Redesigning a minibinder against a Halococcus polyketide cyclase/dehydrase

The surface this binder covers on its target, a polyketide cyclase/dehydrase from Halococcus, is made up of a helical stretch and neighbouring loops, with a mix of nonpolar and charged side chains.

The target sequence is: MDFEYRVRVAAPATDVFSFVADPRNDRQWKDRVVAVDEFDGGMAVGARWTRVVRTAGGRSENVEECTRYEAPTTFGYRTVVGRTPVEVTYTLATCDGETVVIYTGSMAFRGRMRVLAPFVRGRIERGIGSSVDRLVERFEPTTADRTDAAVSSEPAV

The starting minibinder, 87 residues long, is: SEEDAIKLLKLLYKLFKSLMKAEDSENKEKALKKAEKYSKILEEKLEKRKNDDDDEFDDEIKEILEDFQKLLSGVKEKYEKEEKEKQ

Co-folded model of the target and the binder:
Amino acid sequence: MDFEYRVRVAAPATDVFSFVADPRNDRQWKDRVVAVDEFDGGMAVGARWTRVVRTAGGRSENVEECTRYEAPTTFGYRTVVGRTPVEVTYTLATCDGETVVIYTGSMAFRGRMRVLAPFVRGRIERGIGSSVDRLVERFEPTTADRTDAAVSSEPAV
Amino acid sequence: SEEDAIKLLKLLYKLFKSLMKAEDSENKEKALKKAEKYSKILEEKLEKRKNDDDDEFDDEIKEILEDFQKLLSGVKEKYEKEEKEKQ
């Protein structure tokens, strides 16, 4: 199963990349992620982390490994231990001071798990769509409260 | 076993078909009753399985079953609302 999502994020590519390429941020935007463990912040090809995901059976742990790291344009990883392995690539490009994020990937269903693919696809696509929406919302321009005219000079980060 | 896994898949397919039929307004009540039946049987079979080699497969079927149960609840609520409006 292959997927591709294209979104425009209201932030510079360096800010978006720093956020998506740090797995410790996954619980802020990725569907069903409850924790990321065993990551010390040193991202590079071959770096690994454990992503904990809420499932019907409770919790599931996947070990992910970075396959590409080219700041601020490309981050990729694959599942090296866990169920329903994925391989993912984020490709970022600057457009008019904003970032176009191309989120591509594939899921491998092996053995008899392949017969479950039709039932799983819709759930996965909805989860990715929800995650992408949260990524976009994370970087929406700061809307100052009407009561606070001290417009934060904070950039959309 | 493989035979047990095939039976789980057949039940999952029957549940799916019943849910699709339940969205058809002419046959909703009958289809909902079938969907509830297959959902119950599938739950019972998953609970009784003692096949540790299939933990990942069973967990995925359990995930799909939960998704279908949410859909079933939604279709049932919509059906009950529609029946109220006819009165």

All the structures here are computed, and every outcome is judged from those models rather than measured. Each trial mutates the running best binder, initially the starting design.

Q: What comes of E to I at position 56 and E to N at position 66? In the binder's third helix, E56 touches target R83 and hydrogen-bonds to the backbone of target T84, while E66 rests against target A56.

A: The prediction is about level, so neither mutation is kept. I56 still touches target R83, and N66 has no lasting contact. New links, including binder E2 to target R112, may offset the losses.

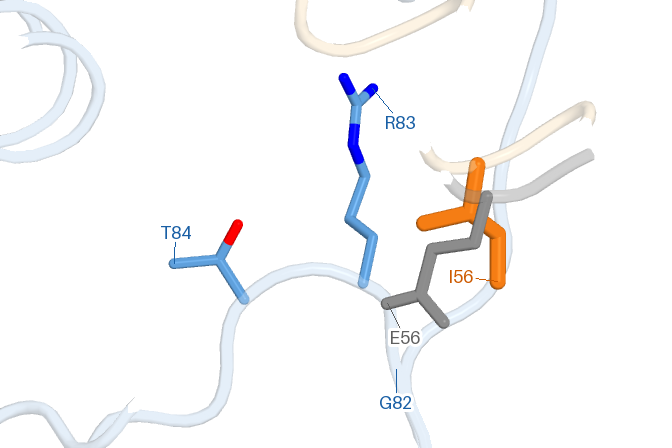
E to I at position 56 near target R83 and T84, with the old side chain gray, the new one orange and target residues blue. Here and below, any dashes link polar atoms that lie close in one sampled model; the description keeps to bonds found in a majority of the models.

Q: How about F to Q at position 57 with E to Y at position 63? On the same helix, F57 lies against target R112, M113 and L116, and E63 forms salt bridges with target R32 and R123.

A: The pair is predicted to bind worse and is dropped. No reliable pose emerges, though losing either nonpolar packing or charge pairing could be costly.

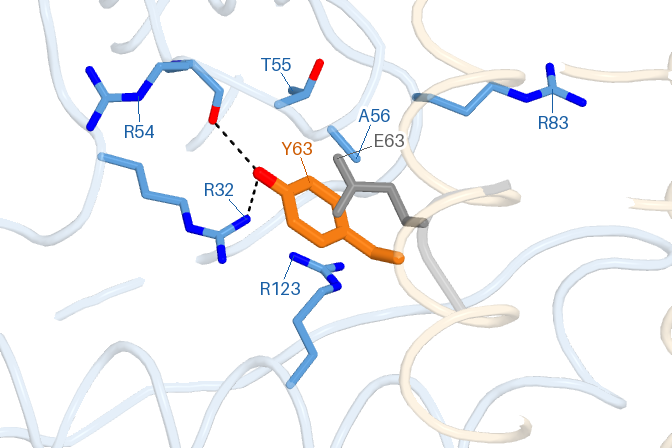
E to Y at position 63, near target R32, A56 and R123.

Q: What about F to L at position 57 with D to N at position 59? F57 covers target M113 and L116, and nearby D59 pairs with target R83.

A: This variant comes out behind in the prediction. Its placement is uncertain, so contacts cannot show whether the missing ring or the missing charge matters.

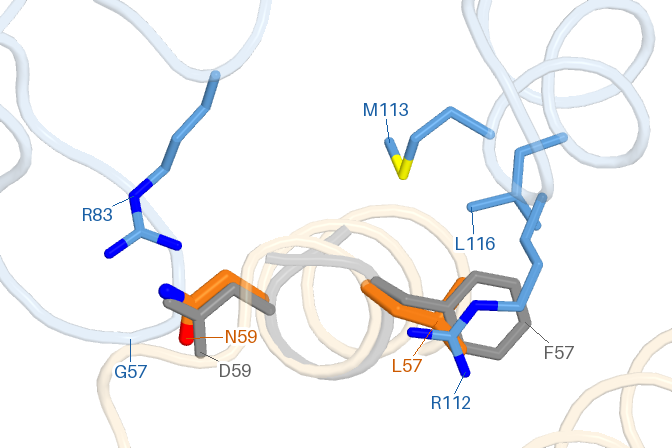
F to L at position 57 and D to N at position 59, with target R83, M113 and L116.

Q: What does D to W at position 59 do alone, replacing that partner of target R83?

A: It is predicted to impair binding. There is no dependable pose, but tryptophan may be too bulky beside the target's loops.

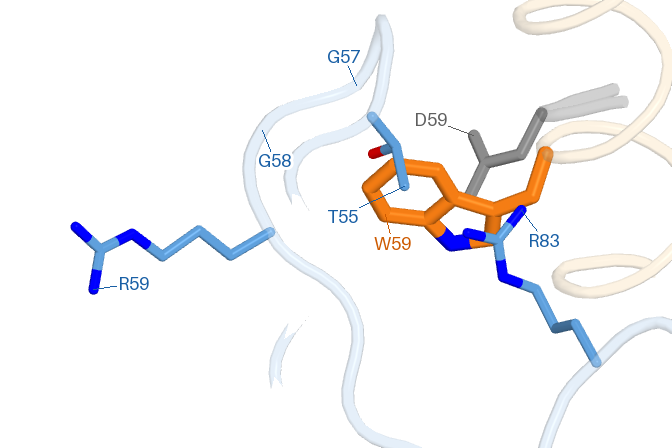
D to W at position 59, near target T55, G57 and R83.

Q: How do Y to F at position 13 and D to A at position 55 fare? Y13, in the first helix, grazes target F119, while D55, in the third, has no stable contact.

A: They are predicted to improve binding, and both carry forward. F13 settles against target V115 and F119, while A55 stays uninvolved. Shedding a hydroxyl plausibly suits this oily patch, though neither mutation is tested alone.

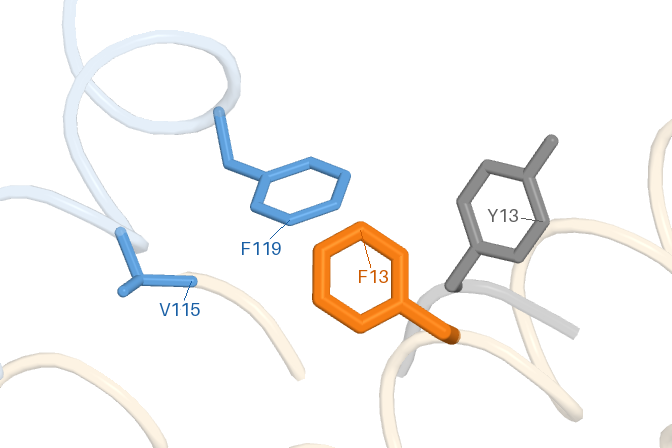
Y to F at position 13, beside target V115 and F119.

Q: What follows from E to V at position 60 and D to E at position 67? In the third helix, E60 pairs with target R83 and R123 and touches target M113, L116 and V120. D67 pairs with target R123.

A: The design scores below the running best. E67 also reaches target R126, but V60 gives up target M113 and both salt bridges, and binder F13 and F16 lose target F119. Those losses may outweigh the gains.

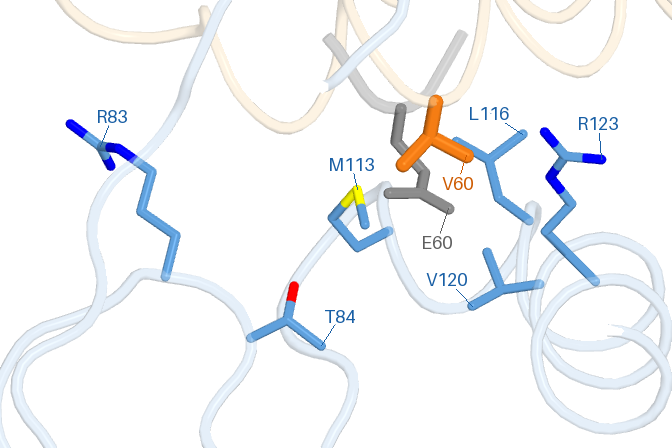
E to V at position 60, near target M113, L116 and V120.

Q: And E to M at position 60 with K to L at position 62? E60 has those same contacts, and K62 only brushes target A56 and G57.

A: This pair comes out ahead in the prediction and is kept. M60 nestles among target F109, M113, L116 and V120, and L62 meets target A56. Methionine may fill this nonpolar site better than charged glutamate or short valine, although leucine could also contribute.

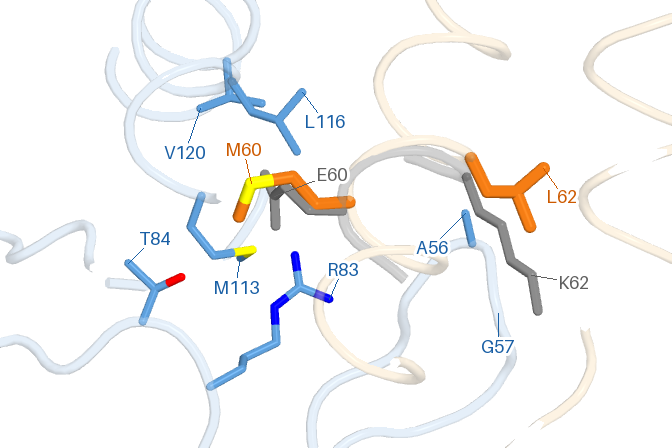
E to M at position 60 and K to L at position 62, with target A56, M113, L116 and V120.

Q: What happens with D to W at position 54 and E to Y at position 63? D54, in a binder loop, pairs with target R112, and E63 now pairs with target R32 and R83.

A: Binding is predicted to be far worse, with no trustworthy pose. Swapping two acids for bulky rings probably suits these arginines poorly.

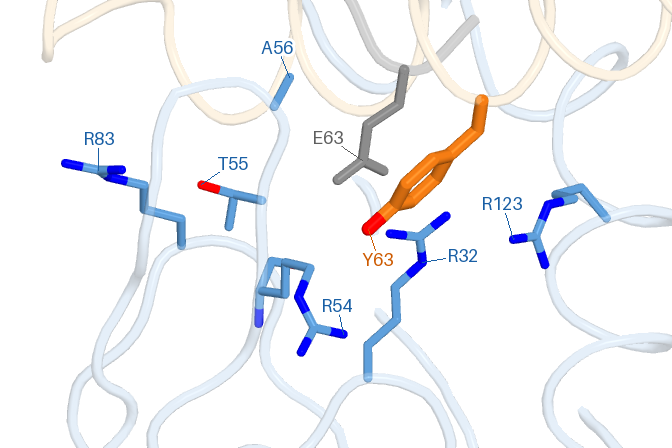
E to Y at position 63, among target R32, R83 and R123.

Q: What about D to Q at position 59? D59 now hydrogen-bonds to target T55 and the backbone of target G57, besides pairing with target R83.

A: The variant scores far below the running best and cannot be placed confidently. In this design, the short, charged side chain may be important for holding the target's loops.

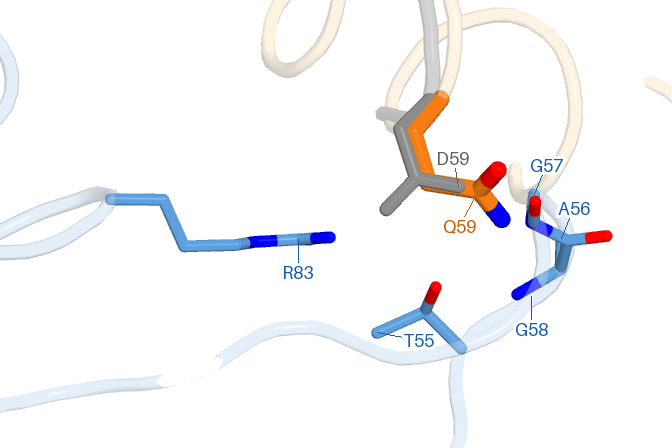
D to Q at position 59 near target T55, G57 and R83, with the variant laid onto the earlier design's pose.

Q: Does I to M at position 61 matter? This third-helix isoleucine leans on target L116.

A: Predicted binding is essentially unchanged, and isoleucine stays. M61 touches the same residue, suggesting that either nonpolar side chain serves.

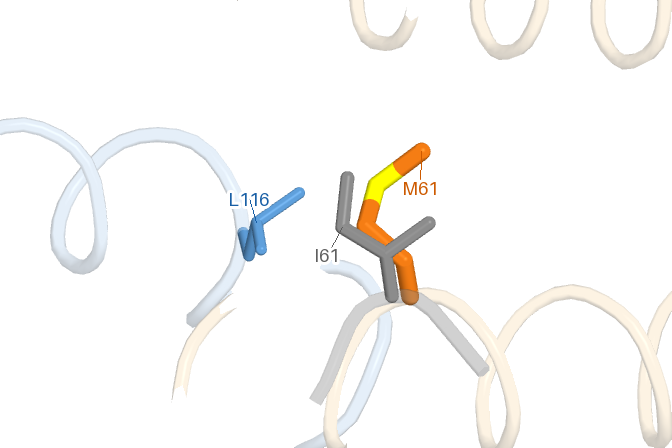
I to M at position 61, beside target L116.

Q: What does N to I at position 27 do? N27 sits in the second helix, with no consistent target contact.

A: It is predicted to bind better and becomes the running best. I27 makes no steady contact either, but the first helix's contacts shift: binder I6 gains target V115, and binder L9 and K10 gain target F119, while others lapse. The contacts do not clearly explain the gain.

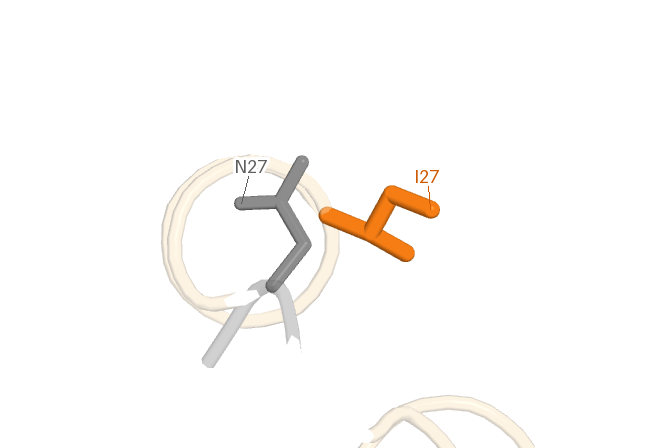
N to I at position 27, with the old binder laid onto the new pose and no target residue close enough to draw.

Q: How about F to Y at position 57 with E to Y at position 63? F57 still touches target R112, M113 and L116. E63 pairs with target R83 and R123 and hydrogen-bonds to the backbone of target A56.

A: The pair falls far behind in the prediction. Y57 keeps its neighbours, but Y63 merely rests on target R123. The lost polar links are a likely cause, though tyrosine is never tried alone here.

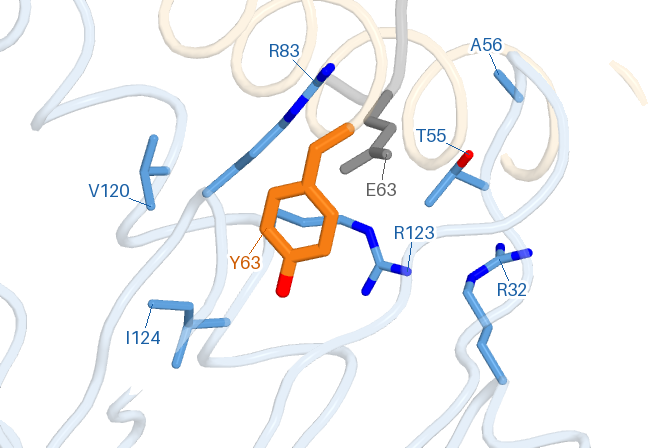
E to Y at position 63, with target A56, R83 and R123.

Q: What comes of L to V at position 9 and K to Y at position 10? Both first-helix residues touch target F119.

A: They are predicted to impair binding. Both replacements still touch that ring, so the contacts offer no clear reason.

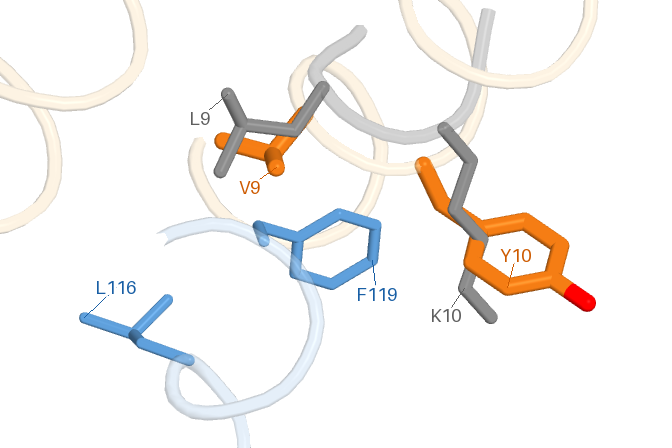
L to V at position 9 and K to Y at position 10, near target L116 and F119.

Q: How do D to R at position 54 and L to M at position 62 fare? D54 pairs with target R112, and L62 touches target A56.

A: They score below the running best. M62 keeps its contact, but R54 puts a positive charge beside target R112, probably turning attraction into repulsion.

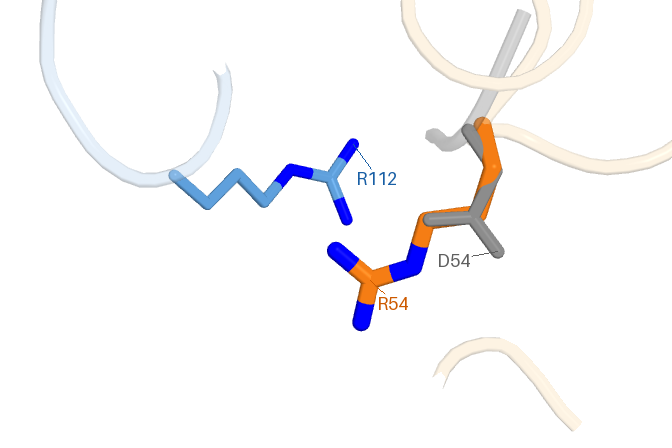
D to R at position 54, beside target R112.

Q: What about E to M at position 66 and L to Y at position 71? Along the third helix, E66 touches target A56 and L71 touches target R126.

A: The variant is predicted to bind far worse. M66 retains its neighbour, while Y71 loses steady contact. The ring may fit poorly, or the lost negative charge may matter.

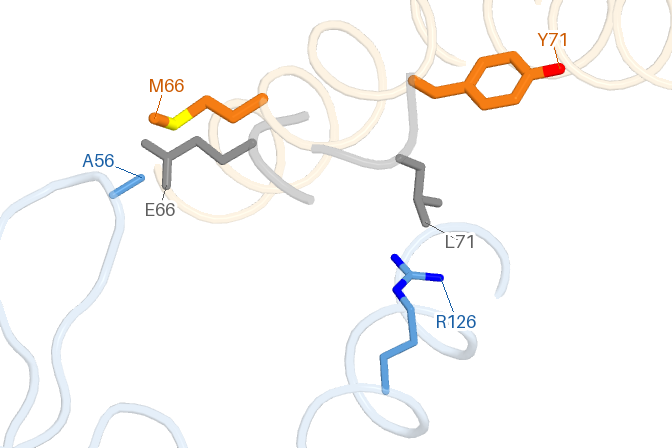
E to M at position 66 and L to Y at position 71, with target A56 and R126.

Q: What follows from E to D at position 63 and L to Q at position 71? E63 engages target T55, A56, R83 and R123, and L71 lies against target R126.

A: The pair scores above the running best and is kept. D63 loses target R83 but retains the backbone hydrogen bond to target A56 and the salt bridge to target R123. Q71 still touches target R126 and adds a hydrogen bond that leucine's side chain cannot make. Either mutation could supply the gain.

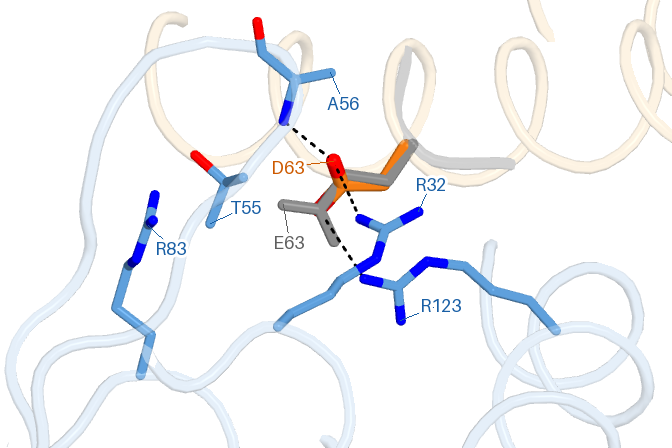
E to D at position 63, near target T55, A56 and R123.

Q: What happens with A to D at position 55 and D to Q at position 59? A55 has no stable contact, while D59 links target T55, G57 and R83.

A: The prediction is roughly tied, so the running best stands. D55 remains uninvolved, and Q59 only rests against target R83. The contacts do not explain why glutamine is tolerated now, but its cost seems to depend on the surrounding sequence.

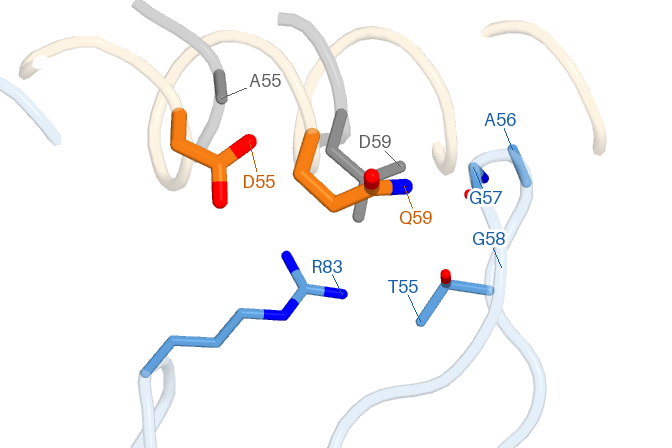
D to Q at position 59 and A to D at position 55, with target T55, G57 and R83.

The overall best design carries F13, I27, A55, M60, L62, D63 and Q71. It is predicted to bind far better than the start, with a confidently modelled interface.

Its sequence is: SEEDAIKLLKLLFKLFKSLMKAEDSEIKEKALKKAEKYSKILEEKLEKRKNDDDAEFDDMILDILEDFQKQLSGVKEKYEKEEKEKQ

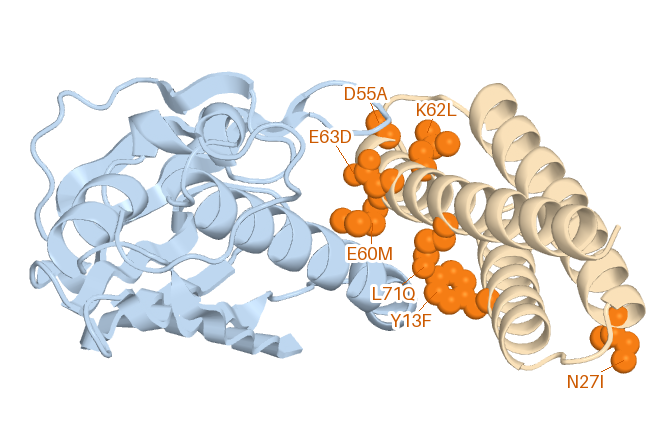
The final complex, with the target pale blue, the binder pale orange and side chains that differ from the start as orange spheres.

Against this target, the predictions favor a nonpolar centre with an acidic, polar rim. Binder F57, M60, I61 and I64 cover the patch formed by target M113, V115, L116, F119 and V120, helped by I6, L9, K10 and F13 from the binder's first helix.

Around that centre, they favor aspartates at binder positions 54, 59, 63 and 67, facing target R112, R83, R123 and R126 respectively, and a hydrogen-bonding glutamine at 71. They argue against tryptophan at 59 and for caution in removing that charge. On evidence from paired mutations only, they also discourage tyrosine at 63 or 71, a positive charge at 54, and replacing the phenylalanine at 57.